Scientist: The target is a Uma2 family endonuclease from Myxococcota: MSEGARIRATYEDLLSLPPNVKGEILDGVLYTQPKPRFRHMRTATILGGNLSSPFDSGWTGPGGWWIVVEPGIELPDSPEVSPDIAGWRRERMPEPPEDVPITIVPDWVCEIFSPSTRNYDQRVKKPFYAKHGVSYLWFIDPEARLLTAHRLVNGRFQEIGIWGDDDHARIEPFDSVELSLSAIWIPAKD

The starting antibody Fv, numbered sequentially along each chain, is: VH: QVQLVQSEAEVKKPGSSVKVSCKASGGKVKLDRLSWVRQAPGQGLEWMGGILFYFEDANYAQKFQGRVTITADKSTSTAYMELSSLRSEDTAVYYCARRGKRNKNISDNGFSYWGQGTLVTVSS VL: DIQMTQSPSSLSASVGDRVTITCRASQSVRYMLNWYQQKPGKAPKLLIYAADNLESGVPSRFSGSGSGTDFTLTISSLQPEDFATYYCQQSYSAGWTFGQGTKVEIK

Computed backbone of the complex, before any changes:
Amino acid sequence: MSEGARIRATYEDLLSLPPNVKGEILDGVLYTQPKPRFRHMRTATILGGNLSSPFDSGWTGPGGWWIVVEPGIELPDSPEVSPDIAGWRRERMPEPPEDVPITIVPDWVCEIFSPSTRNYDQRVKKPFYAKHGVSYLWFIDPEARLLTAHRLVNGRFQEIGIWGDDDHARIEPFDSVELSLSAIWIPAKD
Amino acid sequence: QVQLVQSEAEVKKPGSSVKVSCKASGGKVKLDRLSWVRQAPGQGLEWMGGILFYFEDANYAQKFQGRVTITADKSTSTAYMELSSLRSEDTAVYYCARRGKRNKNISDNGFSYWGQGTLVTVSS
Amino acid sequence: DIQMTQSPSSLSASVGDRVTITCRASQSVRYMLNWYQQKPGKAPKLLIYAADNLESGVPSRFSGSGSGTDFTLTISSLQPEDFATYYCQQSYSAGWTFGQGTKVEIK
Repeated sequence: MSEGARIRATYEDLLSLPPNVKGEILDGVLYTQPKPRFRHMRTATILGGNLSSPFDSGWTGPGGWWIVVEPGIELPDSPEVSPDIAGWRRERMPEPPEDVPITIVPDWVCEIFSPSTRNYDQRVKKPFYAKHGVSYLWFIDPEARLLTAHRLVNGRFQEIGIWGDDDHARIEPFDSVELSLSAIWIPAKD
Repeated sequence: QVQLVQSEAEVKKPGSSVKVSCKASGGKVKLDRLSWVRQAPGQGLEWMGGILFYFEDANYAQKFQGRVTITADKSTSTAYMELSSLRSEDTAVYYCARRGKRNKNISDNGFSYWGQGTLVTVSS
Repeated sequence: DIQMTQSPSSLSASVGDRVTITCRASQSVRYMLNWYQQKPGKAPKLLIYAADNLESGVPSRFSGSGSGTDFTLTISSLQPEDFATYYCQQSYSAGWTFGQGTKVEIK
């Protein structure tokens, strides 16, 4: 029954997935997850908006970034990497890419957990991002109302902090702006 | 009023294991990573690893990888550090420690809170 | 791992003296360096975090400075309760490491 080794995945394997399934290919291995639910999508939308205004458009802050929700990224042997949100400093990507997928590794990645993806994000995606030199990694658990942030140092992610609930925080690499974390959660039902 | 209370001192034989507990109270345990730091007699301080209570997610210093296991029981707010294959040079005071929480433009903090320490003596 | 080297390893001083302890990292730790005081039989006590920030409840005679690889703890006017061992600690890279300690003794 068990073969011990997987056949290397291709884009065609992604195309054959059912419509309710999201796929990624990391180091030749196909990973699949259910599509995200409202809580996950809303957290991504609000956080993306709150970062885009000061750091992408620069209307409320210094600019200097591209902030993109659900980008498709291609890296060596990894034709479909799909973080929930990613950021690039504009000096590393001075021209916005006209074609997909994006082939430049992000400077910042945020993964937003769903119940089915937390172990995958921490055990598979975290070391994958470290290997490719992603400088900053955030994990957000909307159910736990928890954010953990990490900085890449000497090939490994160092946890820089933990925030949650109604905390106000300045979090690298976006620490020039104070985030109100209460905004990114679904309001609690009493 | 954050408090960290550790288990009692132990005397162990070489080759055995020890499991030290640290009960956390006060503050928001959910937002804590609790670390273990040891100090051999007359020596400096050595970080061993830590655990985030909510996810029971442990990390380890490379020196201790494979010999130390850090676990937590979030229902009792208690963390455990188990060190196996004990040798005489493992005789030390073992501390649990926790970072302070800052609402500042500084992401890193020192260890603001420490347990009382647990002496583990390894002798034949 | 980033090695942290303190100087001196020990010193003798009198009450009222200005005391300076240095800490050098084997590579840059930016501002992510902490200072602790430890008295015999007691757990360490945080004095300074992030190079130059005074922990709540710590007397203003303690100060920290430096960035990158070179850091200094200064006690402006040594008091009787300040005779202890002092440690620096980097929190920049995983595998957080401490200096070997500096013992400050009464002359």

All structures and binding effects here are computed predictions, not measurements.

What happens with light-chain Tyr92 to Phe and Ser93 to Pro, both in CDR-L3?

Colleague: Computed binding goes down. Tyr92 rests against the target's Val153, while Ser93 only grazes Val153, Asn154 and Gln158. The mutant cannot be placed reliably, so its contacts are unknown. Proline may strain the loop, or the lost hydroxyl may matter. The starting design remains the template.

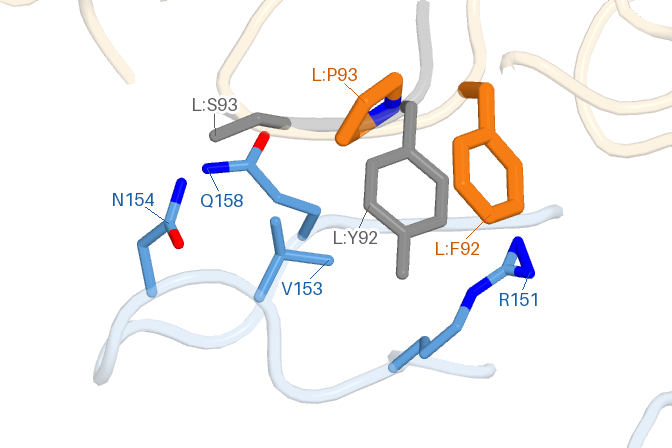
Light-chain Tyr92 to Phe and Ser93 to Pro near target Arg151, Val153, Asn154 and Gln158, with old side chains gray, new ones orange and the target blue. These views use one predicted model apiece and draw its polar contacts as dashes; only those that persist from model to model count as bonds in the text.

Scientist: And heavy-chain Lys104 to Asn, in CDR-H3?

Colleague: Computed binding is about level, so the template stays. Neither residue makes a lasting contact with the target, which suggests this charge contributes little.

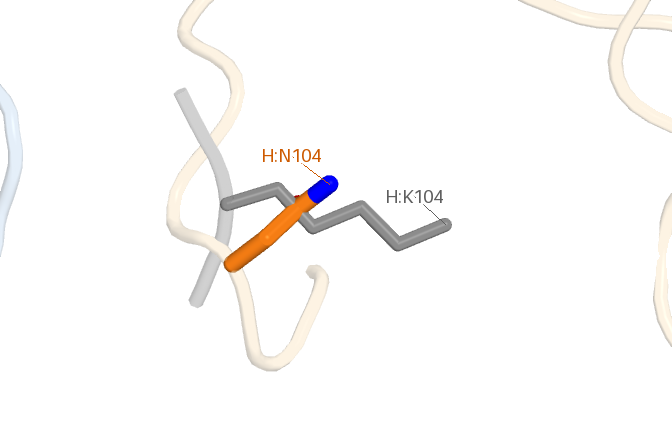
Heavy-chain Lys104 to Asn, with no target residue close enough to draw.

Scientist: What about light-chain Trp96 to Phe, in CDR-L3?

Colleague: The calculation has no real preference. Both rings lie against the target's Gln158, so the smaller one appears sufficient. The template keeps Trp96.

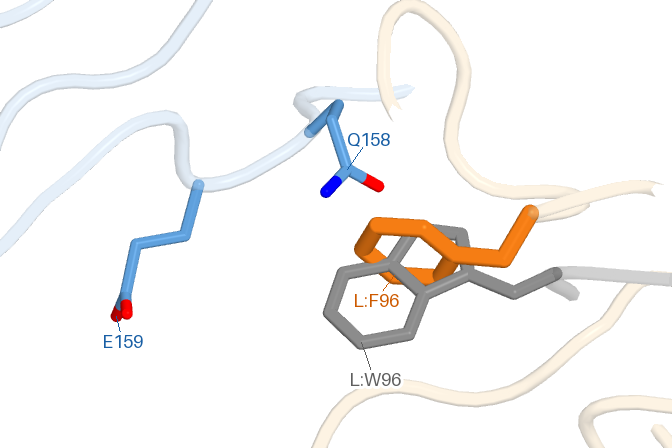
Light-chain Trp96 to Phe beside target Gln158 and Glu159.

Scientist: How does heavy-chain Phe55 to Tyr fare in CDR-H2?

Colleague: Computed binding goes up sharply. Phe55 sits against the target's Phe113, Arg118, Asp141 and Leu146. Tyrosine gives up Phe113 but keeps the others and hydrogen-bonds to Asp141, so its hydroxyl probably supplies a partner that this carboxylate lacked.

Elsewhere on the heavy chain, Asp57 gains a salt bridge to target Arg118 and Lys30 settles against Leu146, though Leu31 leaves Ile162. This mutant becomes the template.

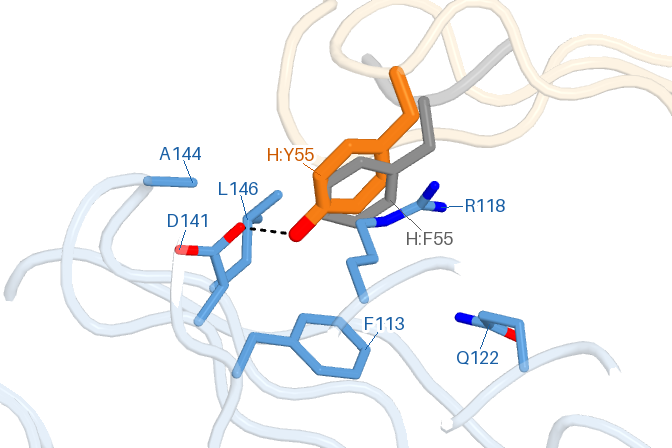
Heavy-chain Phe55 to Tyr among target Phe113, Arg118, Gln122, Asp141, Ala144 and Leu146.

Scientist: What does heavy-chain Arg102 to Asn do in CDR-H3?

Colleague: It is favored by the calculation and joins the template. Arg102 leans on the target's Trp163, whereas asparagine has no persistent contact. However, heavy-chain Asn105 gains a hydrogen bond to target Glu178. The shorter side chain may let the loop settle differently, but the contacts at position 102 don't explain the gain.

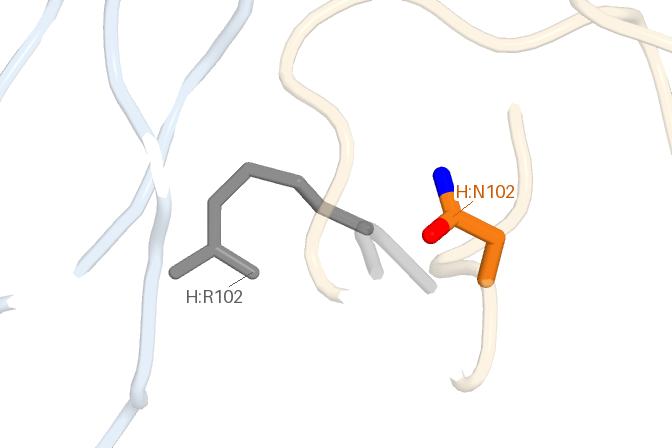
Heavy-chain Arg102 to Asn, with the old binder laid onto the new pose and no target residue close enough to draw.

Scientist: And its neighbor, heavy-chain Lys101 to Tyr?

Colleague: Computed binding goes down, so Lys101 stays. Lysine forms a salt bridge with the target's Asp167, while tyrosine merely brushes that residue and Ile162. Heavy-chain Lys28 picks up Asp167, but heavy-chain Arg99 loses its hydrogen bond to the backbone of target Ile160. A neutral ring seems a poor substitute for the charge.

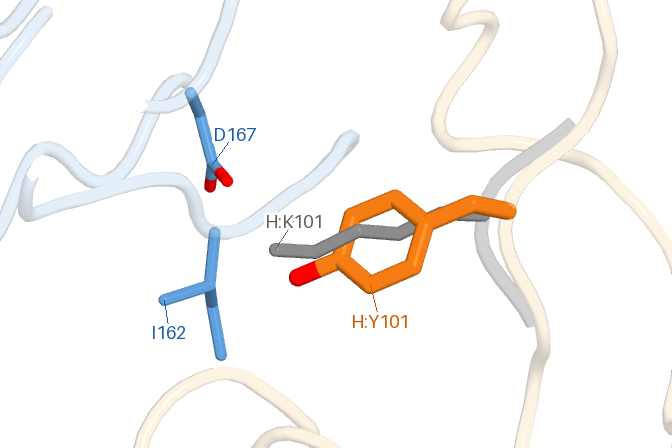
Heavy-chain Lys101 to Tyr near target Ile162 and Asp167.

Scientist: Back in CDR-H2, what about heavy-chain Tyr55 to Glu?

Colleague: That is strongly disfavored by the calculation. The ring's packing and its hydrogen bond to target Asp141 disappear, and the pose shifts, leaving glutamate just skimming Gln122, Lys126, Thr148 and His150.

Heavy-chain Leu52 and Tyr54 find new contacts, but salt bridges break between heavy-chain Lys30 and target Asp165, and between heavy-chain Asp57 and target Arg118. Glutamate lacks the ring that Phe and Tyr share, and Asp141 probably repels it. The template keeps Tyr55.

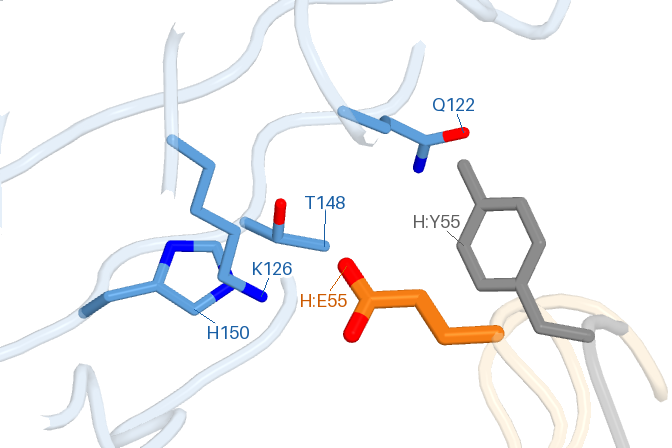
Heavy-chain Tyr55 to Glu near target Gln122, Lys126, Thr148 and His150, with the old binder laid onto the new pose.

Scientist: Suppose the CDR-H1 edits are heavy-chain Lys28 to Arg and Lys30 to Arg?

Colleague: Computed binding goes up, and both enter the template. Lys28 pairs with the target's Asp165, while Arg28 bridges Asp165 and Asp167 and hydrogen-bonds to the Gly164 backbone. Arg30 keeps the lysine's bonds to Asp165 and the Ala144 backbone. Light-chain Ala94 also gains packing against target Gln158.

Arginine's broad guanidinium group can serve several acceptors at once, which plausibly suits this acidic loop, though neither edit can be credited alone.

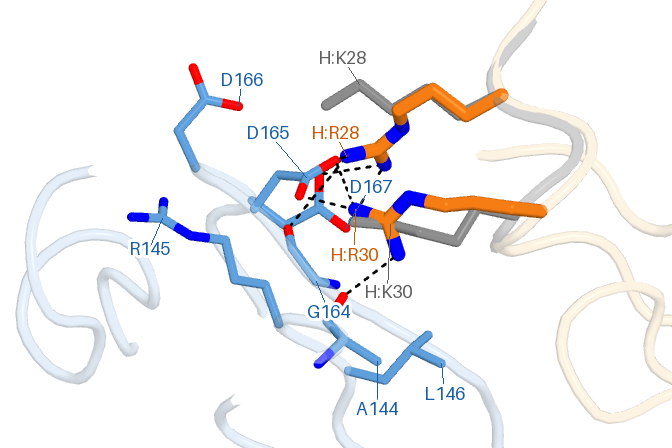
Heavy-chain Lys28 to Arg and Lys30 to Arg near target Ala144, Arg145, Leu146, Gly164, Asp165, Asp166 and Asp167.

Scientist: How about heavy-chain Ile106 to Ser, in CDR-H3?

Colleague: Computed binding hardly moves, and the template stands. Isoleucine has no stable contact, and serine only skims the target's Trp163 and Arg170. Heavy-chain Asp108 loses its salt bridge to target Arg151, with little apparent net cost.

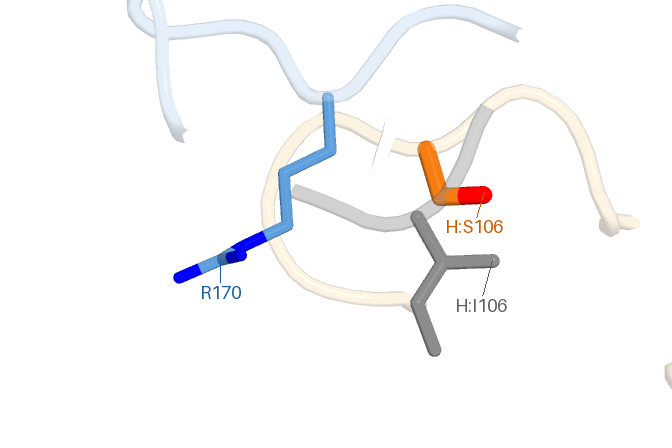
Heavy-chain Ile106 to Ser near target Arg170.

Scientist: And heavy-chain Asp32 to Gln, in CDR-H1?

Colleague: The calculation is indifferent, so Asp32 remains. Neither side chain engages the target consistently. A salt bridge appears between light-chain Asp1 and target Arg156, but brings no clear benefit.

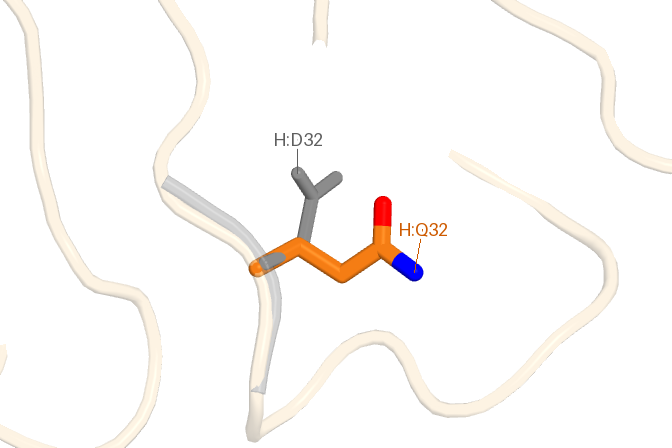
Heavy-chain Asp32 to Gln, with no target residue close enough to draw.

Scientist: What comes of light-chain Tyr31 to Leu, in CDR-L1?

Colleague: Computed binding is essentially unchanged. In this template, Tyr31 is only loosely near the target's Glu172 and Asp175, so there seems little to lose. Leucine makes no lasting contact, and light-chain Ala94 stops packing against target Gln158. The edit isn't kept.

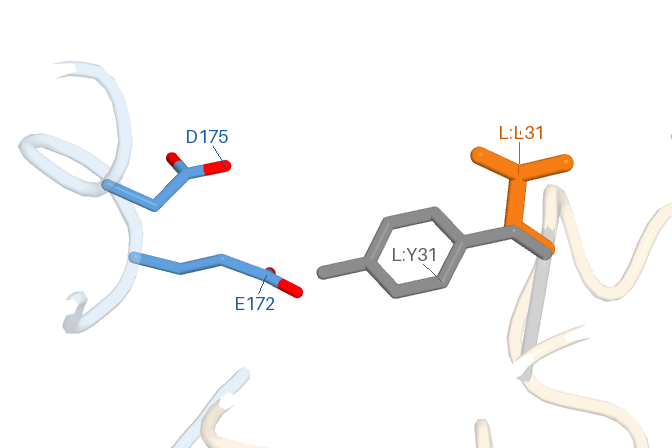
Light-chain Tyr31 to Leu near target Glu172 and Asp175.

Scientist: What if heavy-chain Arg30 to Gln comes with light-chain Arg30 to Ala?

Colleague: The pair is disfavored by the calculation and left out. On the heavy chain, position 30 loses its bonds to target Asp165 and Ala144, and Arg28 lets go of Asp165 too. On the light chain, alanine removes a salt bridge to target Glu172, along with a like-charge encounter with Arg151. The lost charge pairs probably outweigh that relief, but I can't divide the cost between the edits.

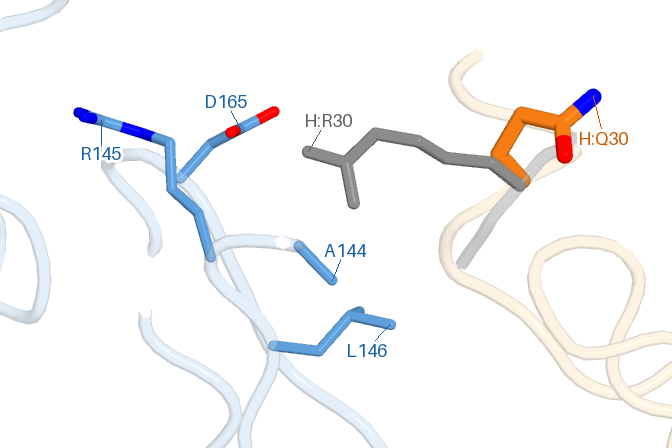
Heavy-chain Arg30 to Gln near target Ala144, Arg145, Leu146 and Asp165.

Scientist: And heavy-chain Tyr54 to Val, in CDR-H2, with light-chain Arg30 to Asn?

Colleague: Computed binding goes down, so the template holds. Tyr54 covers the target's Ala144 and Leu146, which the smaller valine scarcely reaches. Asparagine at light-chain 30 loses the Glu172 salt bridge and makes no dependable contact.

Heavy-chain Asp108 gains a backbone hydrogen bond with target Ile160, but light-chain Ser93 and Ala94 lose packing against Val153 and Gln158. Either edit could be responsible, or both.

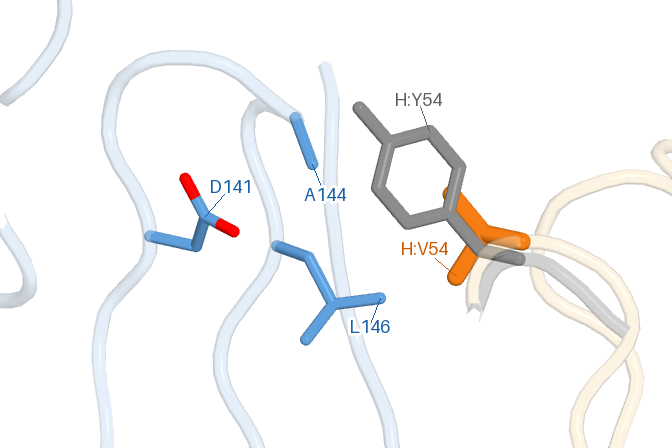
Heavy-chain Tyr54 to Val near target Asp141, Ala144 and Leu146.

Scientist: What about heavy-chain Arg33 to Tyr, in CDR-H1?

Colleague: This mutant is disfavored by the calculation, and Arg33 stays. Arginine lies along the target's Glu159 and forms a salt bridge with it, while tyrosine only grazes Glu159 and Ile162. Heavy-chain Arg99 takes up Glu159 but gives up the Ile160 backbone, apparently an incomplete replacement.

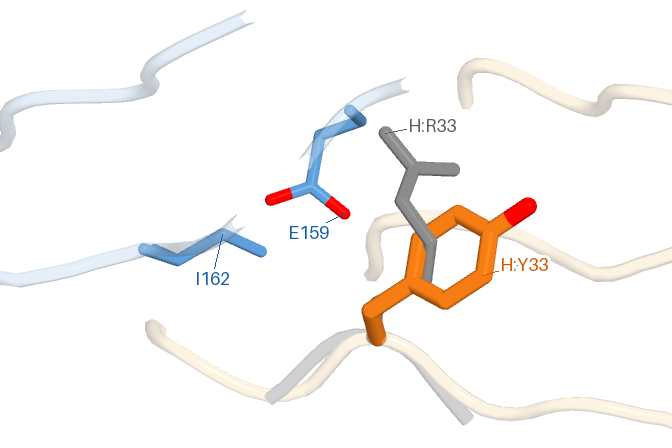
Heavy-chain Arg33 to Tyr near target Glu159 and Ile162.

Scientist: Which design is best overall?

Colleague: The template with heavy-chain Lys28 to Arg, Lys30 to Arg, Phe55 to Tyr and Arg102 to Asn. Its computed binding is far above the start's, and its interface is confidently predicted: VH: QVQLVQSEAEVKKPGSSVKVSCKASGGRVRLDRLSWVRQAPGQGLEWMGGILFYYEDANYAQKFQGRVTITADKSTSTAYMELSSLRSEDTAVYYCARRGKNNKNISDNGFSYWGQGTLVTVSS VL: DIQMTQSPSSLSASVGDRVTITCRASQSVRYMLNWYQQKPGKAPKLLIYAADNLESGVPSRFSGSGSGTDFTLTISSLQPEDFATYYCQQSYSAGWTFGQGTKVEIK

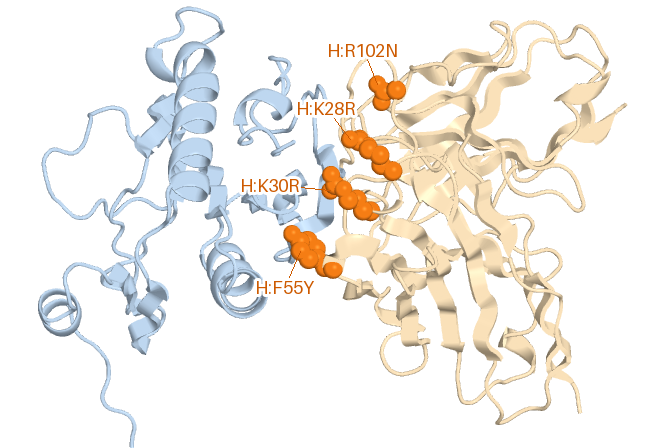
The whole final complex, with the target pale blue, the binder pale orange and side chains that differ from the start as orange spheres.

Scientist: So what does this target want from a binder?

Colleague: The predictions favor tyrosine at heavy-chain 55, packing beside target Arg118 and hydrogen-bonding to Asp141. They also favor positive heavy-chain residues facing the target's acids: arginines at 28 and 30 for Asp165 and Asp167, Arg33 for Glu159, and lysine at 101. Heavy-chain 102 does better as asparagine than arginine.

Less certainly, since they change only in paired edits, keep heavy-chain Tyr54 over target Ala144 and Leu146, light-chain Arg30 by Glu172, and light-chain Tyr92 and Ser93 by Val153. Heavy-chain 32, 104 and 106 and light-chain 31 and 96 tolerate the substitutions tried. Avoid an acid at heavy-chain 55, and avoid trading the salt bridges at heavy-chain 33 or 101 for neutral rings.